Engineer: The target is a phosphoesterase from Coriobacteriia: MLVGLVSDTHGTLPSGVARVFSRCQRILHAGDVGSLEVLRELESIAPADAVAGNMDGALTGVLDELLRVTLAGANVIVAHRLEEALRAHRASPADVLVVGHTHVPMVERREGVLVVNPGSVSRPRSAAGATVGVLEIAARGAIARIVAV

The starting nanobody, numbered sequentially like the target, is: DVQLVESGGGLVHPGGSLRLSCAASGRTSGIEDMGWFRQAPGKDREFVAAIIVVFEKTYYADSVQGRFTISRDNDKNSVYLQMNSLKPEDTAVYYCAASLKYRSQFGESDFSYWGRGTQVTVSS

This is the structural model for those sequences.
Amino acid sequence: MLVGLVSDTHGTLPSGVARVFSRCQRILHAGDVGSLEVLRELESIAPADAVAGNMDGALTGVLDELLRVTLAGANVIVAHRLEEALRAHRASPADVLVVGHTHVPMVERREGVLVVNPGSVSRPRSAAGATVGVLEIAARGAIARIVAV
Amino acid sequence: DVQLVESGGGLVHPGGSLRLSCAASGRTSGIEDMGWFRQAPGKDREFVAAIIVVFEKTYYADSVQGRFTISRDNDKNSVYLQMNSLKPEDTAVYYCAASLKYRSQFGESDFSYWGRGTQVTVSS
């Protein structure tokens, strides 16, 4: 199963995202969505779930601040901030944490769980520039990649 | 809070049609998702269809794709389920469900408000 990972769009979605996500069956947005237009664009590609980020004031009534989803037998926590995702993981363990906020892509293991930050598509804070993630979930486990857009 | 009332259930022969209605009242302006679930005797409640209200985008369980249609009347805060080509395996209590949060997956835990259900029986 291929899952598109995106974060910190701040109201815009580059056209390259649709090409990278063209084979994904699901999309997860780790917050700072910016507007419902971003969600509409993502929904045109695949079913898209999102959490509210710290800059999503108008969307906090519409979006949860944390999501738990089961995808191809893997438990995934989505939260905007890493500490919130780790707190939720300690309470009820997951296989993958998807986070945003820092605008810096990251794939690493912490406290025994895979942590993925896809970076930012609109306001990157790393030399990698605008990025998204792709999560591949198989029977043997999950792996994530960061992809420039 | 949101209250949901289903109607339109009944007895029908295989191949027949029924139209279920769900009227929402209370805090209806905050509803982001609406859907239908069903529960056959001795089985778990299962997803049937949903609509994301703001995008008017619909989703269906594989077992009903092409036979059932979910729709919404914005003015009346109502959702409908048109059920065509009914089969005995469609026999169940049908529940309307609603969420105040945007979701694009449709498990029982993704919905906070539930109706009391309406019986649909498909029998020769």
């Amino acid at each position: 199963m291929l899952v598109g990972l995106v974060s910190d769009t701040h109201g815009t979605l580059p056209s390259g995202v649709a090409r990278v996500f063209s084979r994904c069956q699901r999309i997860l947005h780790a917050g700072d969505v910016g507007s419902l237009e971003v969600l509409r664009e993502l929904e045109s590609i695949a079913p898209a779930d999102a959490v509210a980020g710290n800059m999503d004031g108008a969307l906090t009534g519409v979006l949860d601040e944390l999501l738990r989803v089961t995808l191809a037998g893997a438990n995934v926590i989505v939260a905007h901030r890493l500490e919130e995702a780790l707190r939720a993981h300690r309470a009820s363990p997951a296989d993958v944490l998807v986070v945003g906020h820092t605008h810096v892509p990251m794939v690493e293991r912490r406290e025994g769980v895979l942590v993925v930050n896809p970076g930012s598509v609109s306001r990157p804070r790393s030399a990698a520039g605008a990025t998204v993630g792709v999560l591949e979930i198989a029977a043997r486990g999950a792996i994530a990649r960061i992809v420039a857009v | 809070d949101v209250q949901l009332v289903e109607s339109g259930g009944g007895l029908v022969h295989p191949g027949g049609s029924l139209r279920l209605s769900c009227a929402a009242s209370g805090r209806t302006s905050g509803i982001e998702d609406m859907g239908w679930f069903r529960q056959a005797p001795g089985k778990d409640r299962e997803f049937v269809a949903a609509i994301i209200v703001v995008f008017e985008k619909t989703y269906y369980a594989d077992s009903v794709q092409g036979r059932f249609t979910i729709s919404r009347d914005n003015d009346k805060n109502s959702v409908y389920l048109q059920m065509n080509s009914l089969k005995p395996e469609d026999t169940a209590v049908y529940y309307c469900a609603a969420s105040l949060k945007y979701r694009s997956q449709f498990g029982e835990s993704d919905f906070s408000y539930w109706g009391r259900g309406t019986q649909v029986t498909v029998s020769s």

Analyst: All structures, and all verdicts on whether a mutation helps or harms binding, are computed rather than measured.

Engineer: Nanobody Y59 hydrogen-bonds to target E43 and rests against target P47. What does Y59->R do?

Analyst: Predicted binding is weaker. Arginine keeps the P47 contact and forms a salt bridge with E43, but nanobody Y102 stops packing against E43, and nanobody S104 loses a backbone hydrogen bond to target R26. The new charge pair may not repay that disturbance.

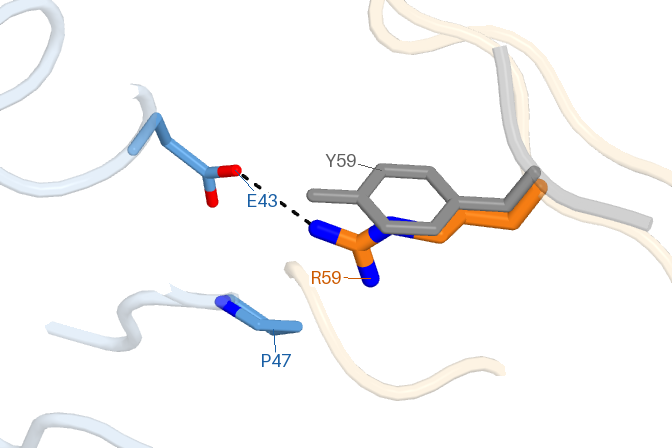
Y59->R, with the old side chain gray, the new one orange, and target E43 and P47 blue. The close-ups each come from a single predicted structure, whose polar contacts are dashed; the discussion ignores those that don't recur across predictions.

Engineer: What about Q105->R? The glutamine lies against target V69.

Analyst: The modelled interface improves, and this becomes the parent sequence. Arginine forms salt bridges with target D49 and D64 and contacts target L67. A long, positive side chain probably suits these two acids.

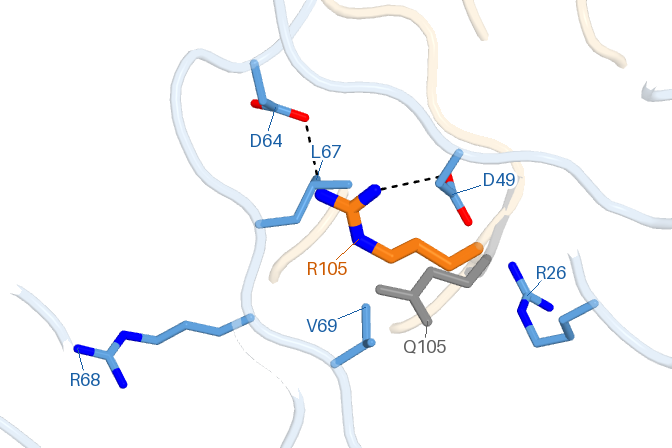
Q105->R with target R26, D49, D64, L67, R68 and V69.

Engineer: Next is E32->Y + Y59->F + L100->P + R105->S. Besides the two positions just discussed, it changes E32, which contacts target V62, and L100, which grazes target G61 and V62.

Analyst: Predicted affinity falls sharply. Positions 32 and 100 keep similar contacts, but F59 lacks the hydroxyl that bonded to target E43, and S105 loses both salt bridges. Those polar losses are plausible causes, though no mutation is isolated.

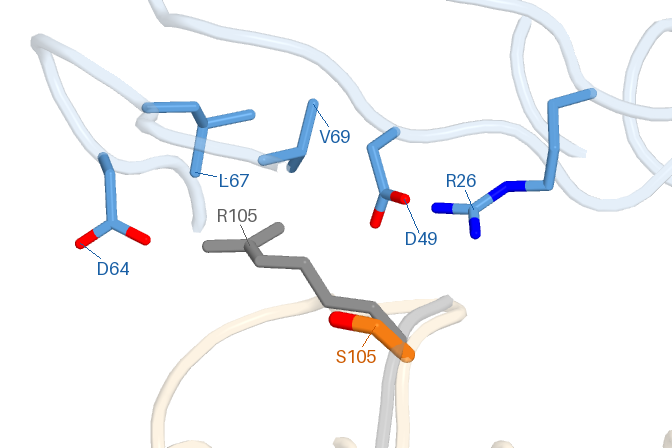
R105->S with target R26, D49, D64, L67 and V69.

Engineer: Nanobody R103 forms a salt bridge with target D64. How does R103->S fare?

Analyst: It comes out far behind in the prediction. Serine only brushes target D49, and nanobody R105 also loses its bridge to D64. Leaving that acid without a positive partner is the likely cost.

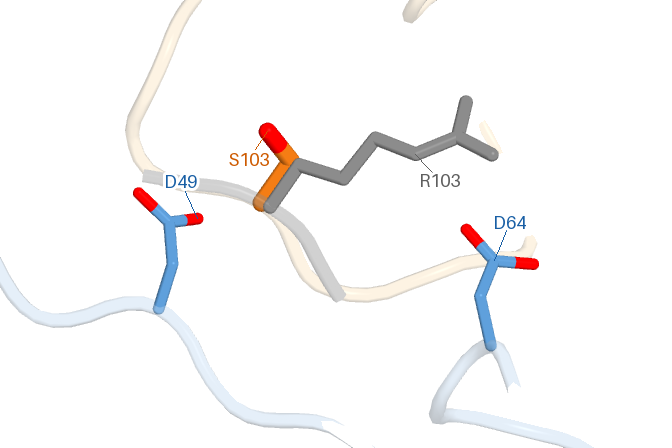
R103->S with target D49 and D64.

Engineer: Consider Y59->F + Y102->H + S104->E + R105->N. Y102 contacts target L39 and L63 and hydrogen-bonds to target E43, A48 and V62. S104 bonds to target R26, E43 and D49, while Y59 and R105 hold their acidic partners.

Analyst: This mutant underperforms badly in silico, with no reliable pose from which to read contacts. Glutamate at 104 might be repelled by target E43 and D49, but any of the mutations could contribute.

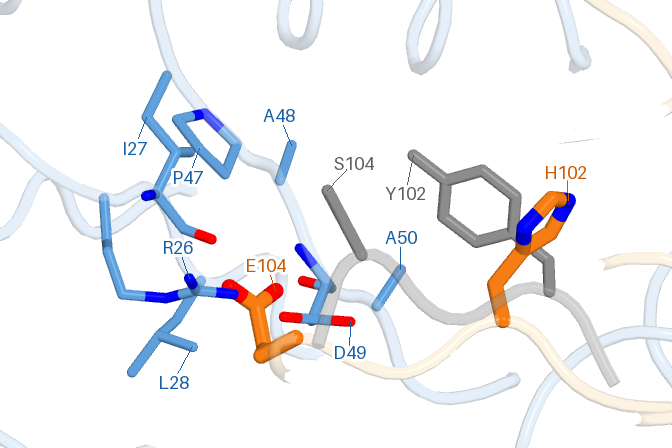
Y102->H + S104->E laid onto the parent's pose, with target residues including R26, P47, A48 and D49.

Engineer: And G30->S + E32->M + L100->F + R103->S? G30 has no lasting contact, E32 and L100 sit by target V62, and R103 pairs with target D64.

Analyst: Predicted affinity rises, making this the parent sequence. M32 reaches target L36 as well as V62, a sensible setting for a nonpolar side chain. S30, F100 and S103 make little or no contact. Nanobody K57 and R105 lose their bridges to target E43 and D64 respectively, but nanobody K101 now pairs with D64. That may explain why R103->S is tolerated here despite its cost alone.

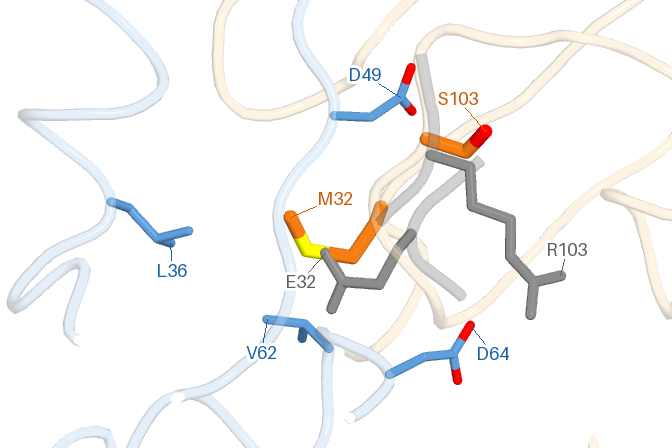
E32->M + R103->S with target L36, D49, V62 and D64.

Engineer: Nanobody I52 now leans on target E43. What happens with I52->Y?

Analyst: The modelled interface deteriorates markedly. Tyrosine adds a hydrogen bond to E43, while nanobody S104 trades its own E43 bond for bonds to target R26 and D49. The ring may crowd the site, but the contacts don't explain so large a drop.

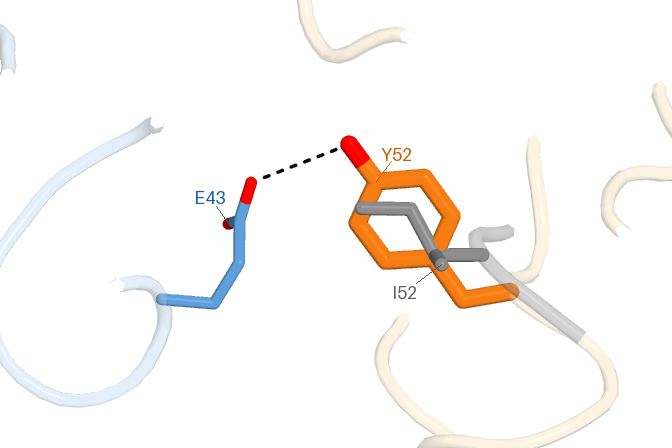
I52->Y with target E43.

Engineer: Take F55->S + Y59->L + K101->R + S104->K. F55 covers target L36, L39, R40 and E43. Y59 and S104 both bond to E43, and K101 touches target V62 and D64.

Analyst: Predicted binding is much weaker, and the nanobody's placement is uncertain. Removing aromatic cover from the target helix could matter, as could fitting lysine into serine's space.

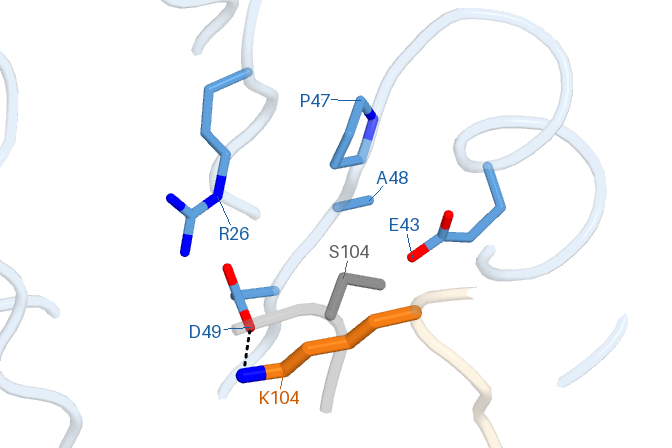
S104->K with target R26, E43, P47, A48 and D49.

Engineer: What of D33->N + V54->P + E108->V + D110->N? None of these residues touches the target consistently.

Analyst: It outperforms the parent sequence in silico and replaces it. The new residues make no steady contact either. Elsewhere, nanobody K57 regains its bridge to target E43, nanobody S103 bonds to target D49, and nanobody S104 releases E43 and bonds to target R26 through its side chain instead of its backbone. Shedding three negative charges may ease the approach to an acidic surface, and proline may stiffen CDR2, but these effects can't be separated.

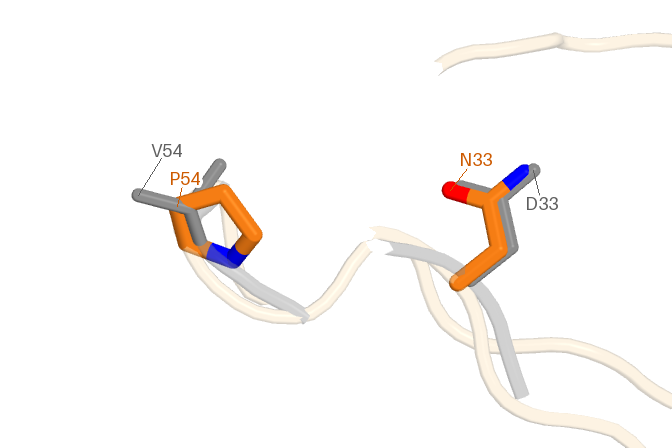
V54->P + D33->N, with no target residue near enough to draw.

Engineer: Nanobody S104 now hydrogen-bonds to target R26, A48 and D49 and sits against target P47. How about S104->H?

Analyst: Predicted affinity falls steeply. Histidine bonds to target E43 and keeps the P47 contact and backbone bond to D49, but loses serine's other bonds. Nanobody F55, K57 and Y59 also lose contacts, suggesting that the ring is too bulky here.

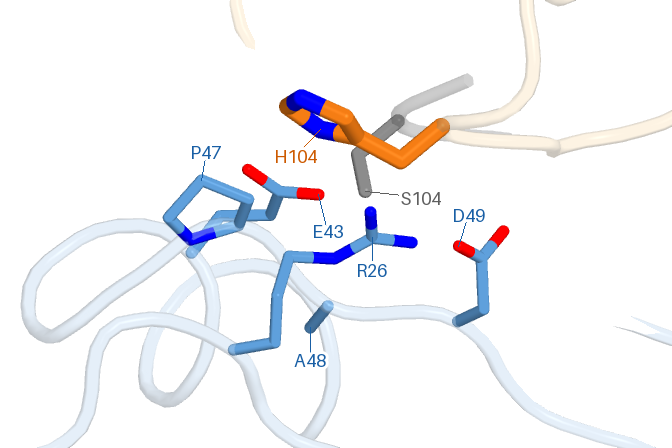
S104->H with target R26, E43, P47, A48 and D49.

Engineer: Then F100->V + S103->T + S104->N + R105->I? F100 skims target G61 and V62, both serines bond to target D49, and R105 bridges to D49 and touches target V69.

Analyst: That comes out behind in the prediction. V100 remains peripheral, T103 loses its bond, and N104 bonds to target E43 while giving up side-chain bonds to target R26 and D49. I105 contacts target D49, L67 and V69 but cannot form a salt bridge. A thinner polar network around D49 may be responsible.

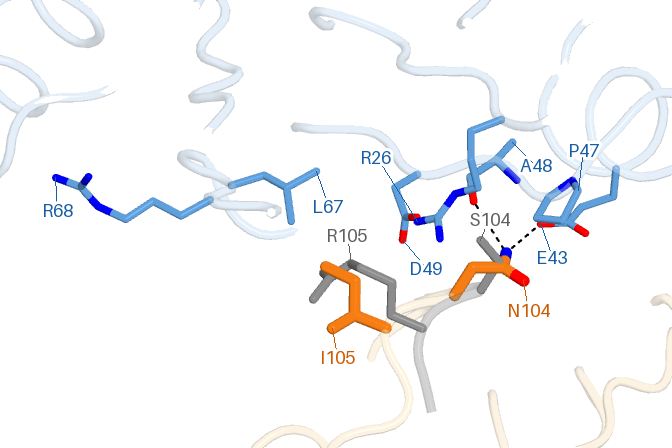
S104->N + R105->I with target residues including R26, E43, D49 and L67.

Engineer: Nanobody Y102 nestles against target L39, E43, A48 and L63. What does Y102->R give?

Analyst: Weaker predicted binding. Arginine forms a salt bridge with E43 and retains the bonds to the target backbone at A48 and V62, but the ring's packing is gone, and nanobody K57 loses its bonds to E43. Charge seems a poor substitute for an aromatic surface beside these leucines.

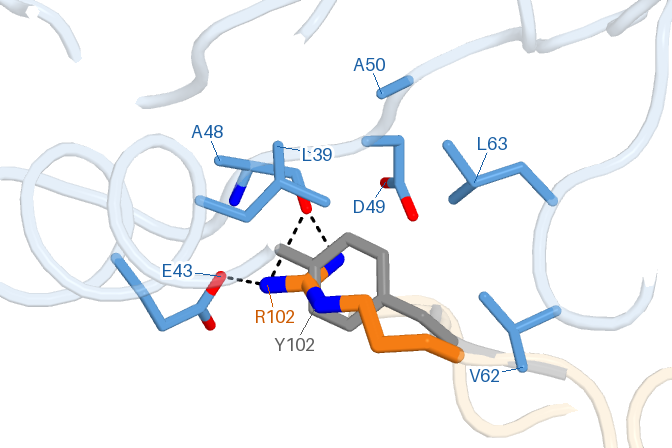
Y102->R with target residues including L39, E43, A48, V62 and L63.

Engineer: Now K57->H + Y102->W + S104->I + R105->W. K57 holds target E43 by a salt bridge and a bond to its backbone, and the other three have the parent contacts just described.

Analyst: The modelled interface deteriorates greatly. H57 and W105 hydrogen-bond to target E43 and D49 respectively, but both salt bridges disappear. W102 loses tyrosine's bond to E43, and I104 keeps only its backbone bond to D49 alongside its packing. Added bulk apparently fails to replace the polar interactions.

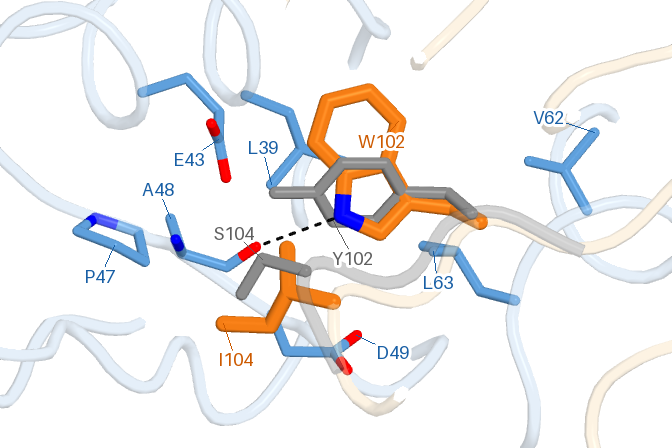
Y102->W + S104->I with target residues including L39, E43, P47, D49 and L63.

Engineer: How does I52->N + F55->W + S104->G + R105->Y compare? I52 and F55 lie on the target helix around E43, while S104 and R105 engage target D49.

Analyst: It underperforms heavily in silico and yields no dependable pose. Losing serine's hydroxyl and arginine's charge could loosen the hold on D49, though that is only chemical inference.

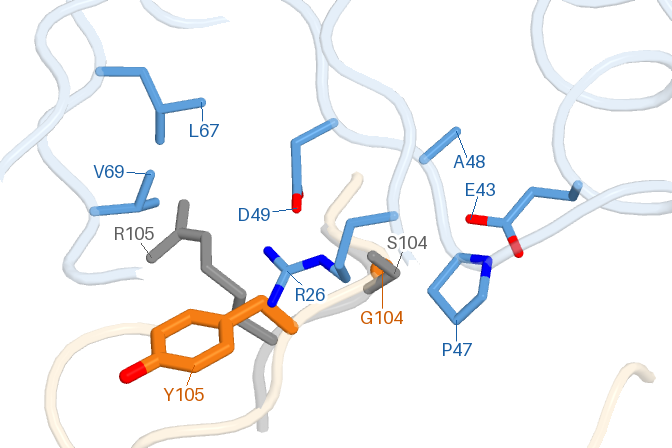
S104->G + R105->Y with target residues including R26, D49, L67 and V69.

Engineer: And F55->Y + Y102->W + S103->N + R105->W? F55 and Y102 share target L39 and E43, and S103 and R105 share target D49.

Analyst: Predicted binding is far weaker. Y55 retains only target R40, and W102 reaches target L36 but loses the E43 hydrogen bond. N103 hardly meets D49, while W105 lies against target R26, V69 and L71 with no salt bridge. The cost may be spread over both patches.

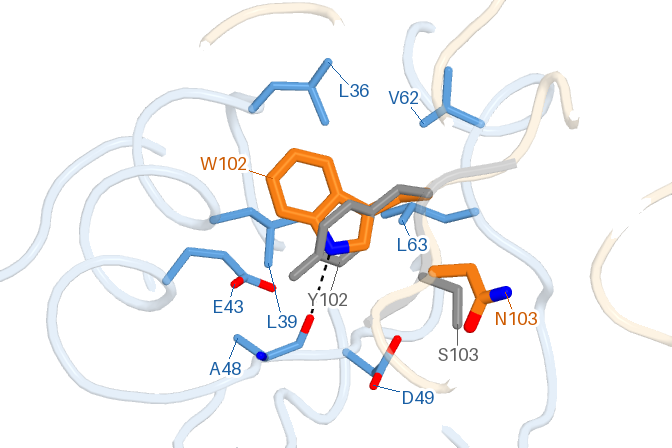
Y102->W + S103->N with target residues including L36, L39, E43 and D49.

Engineer: What about I52->Y + Y59->F + F100->Y + Y102->R? I52, Y59 and Y102 all contact target E43, and F100 grazes target G61 and V62.

Analyst: It lands far behind in the prediction, with no trustworthy placement. I52->Y and Y102->R each lower predicted affinity alone, so both probably contribute.

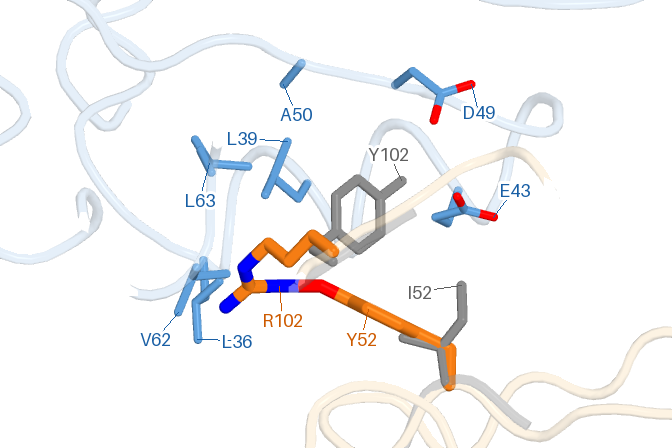
Y102->R + I52->Y laid onto the parent's pose, with target residues including L36, L39, E43 and L63.

Engineer: Which design is best overall?

Analyst: The one carrying Q105->R, then G30->S + E32->M + L100->F + R103->S, then D33->N + V54->P + E108->V + D110->N. Its predicted binding is much stronger than the starting nanobody's, and its interface is modelled with confidence.

Its sequence is: DVQLVESGGGLVHPGGSLRLSCAASGRTSSIMNMGWFRQAPGKDREFVAAIIVPFEKTYYADSVQGRFTISRDNDKNSVYLQMNSLKPEDTAVYYCAASFKYSSRFGVSNFSYWGRGTQVTVSS

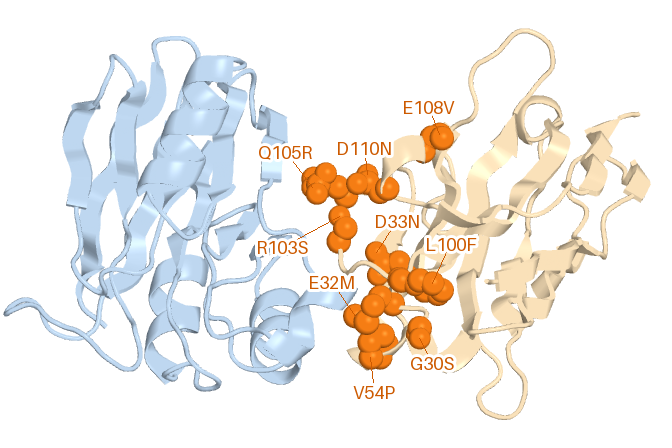
The whole final complex, with the target pale blue, the nanobody pale orange, and side chains that differ from the start as orange spheres.

Engineer: So what does this target want from a binder?

Analyst: The predictions favor positive or hydrogen-bonding partners for its acids. Target E43 takes nanobody K57, Y59 and Y102, target D49 takes nanobody S103, S104 and R105, and target D64 takes nanobody K101. Around these, nanobody M32, F55 and Y102 cover the nonpolar surface of target L36, L39, V62 and L63.

Single mutations give the clearest support for arginine at 105, tyrosine at 59 and 102, small polar serine at 104, and isoleucine over tyrosine at 52. A nonpolar residue at 32 and fewer acidic residues in the loops are favored only as parts of combinations. The predictions argue against bulk at 52 or 104, leaving target D64 without a positive partner, and trading either tyrosine for arginine just to gain a salt bridge.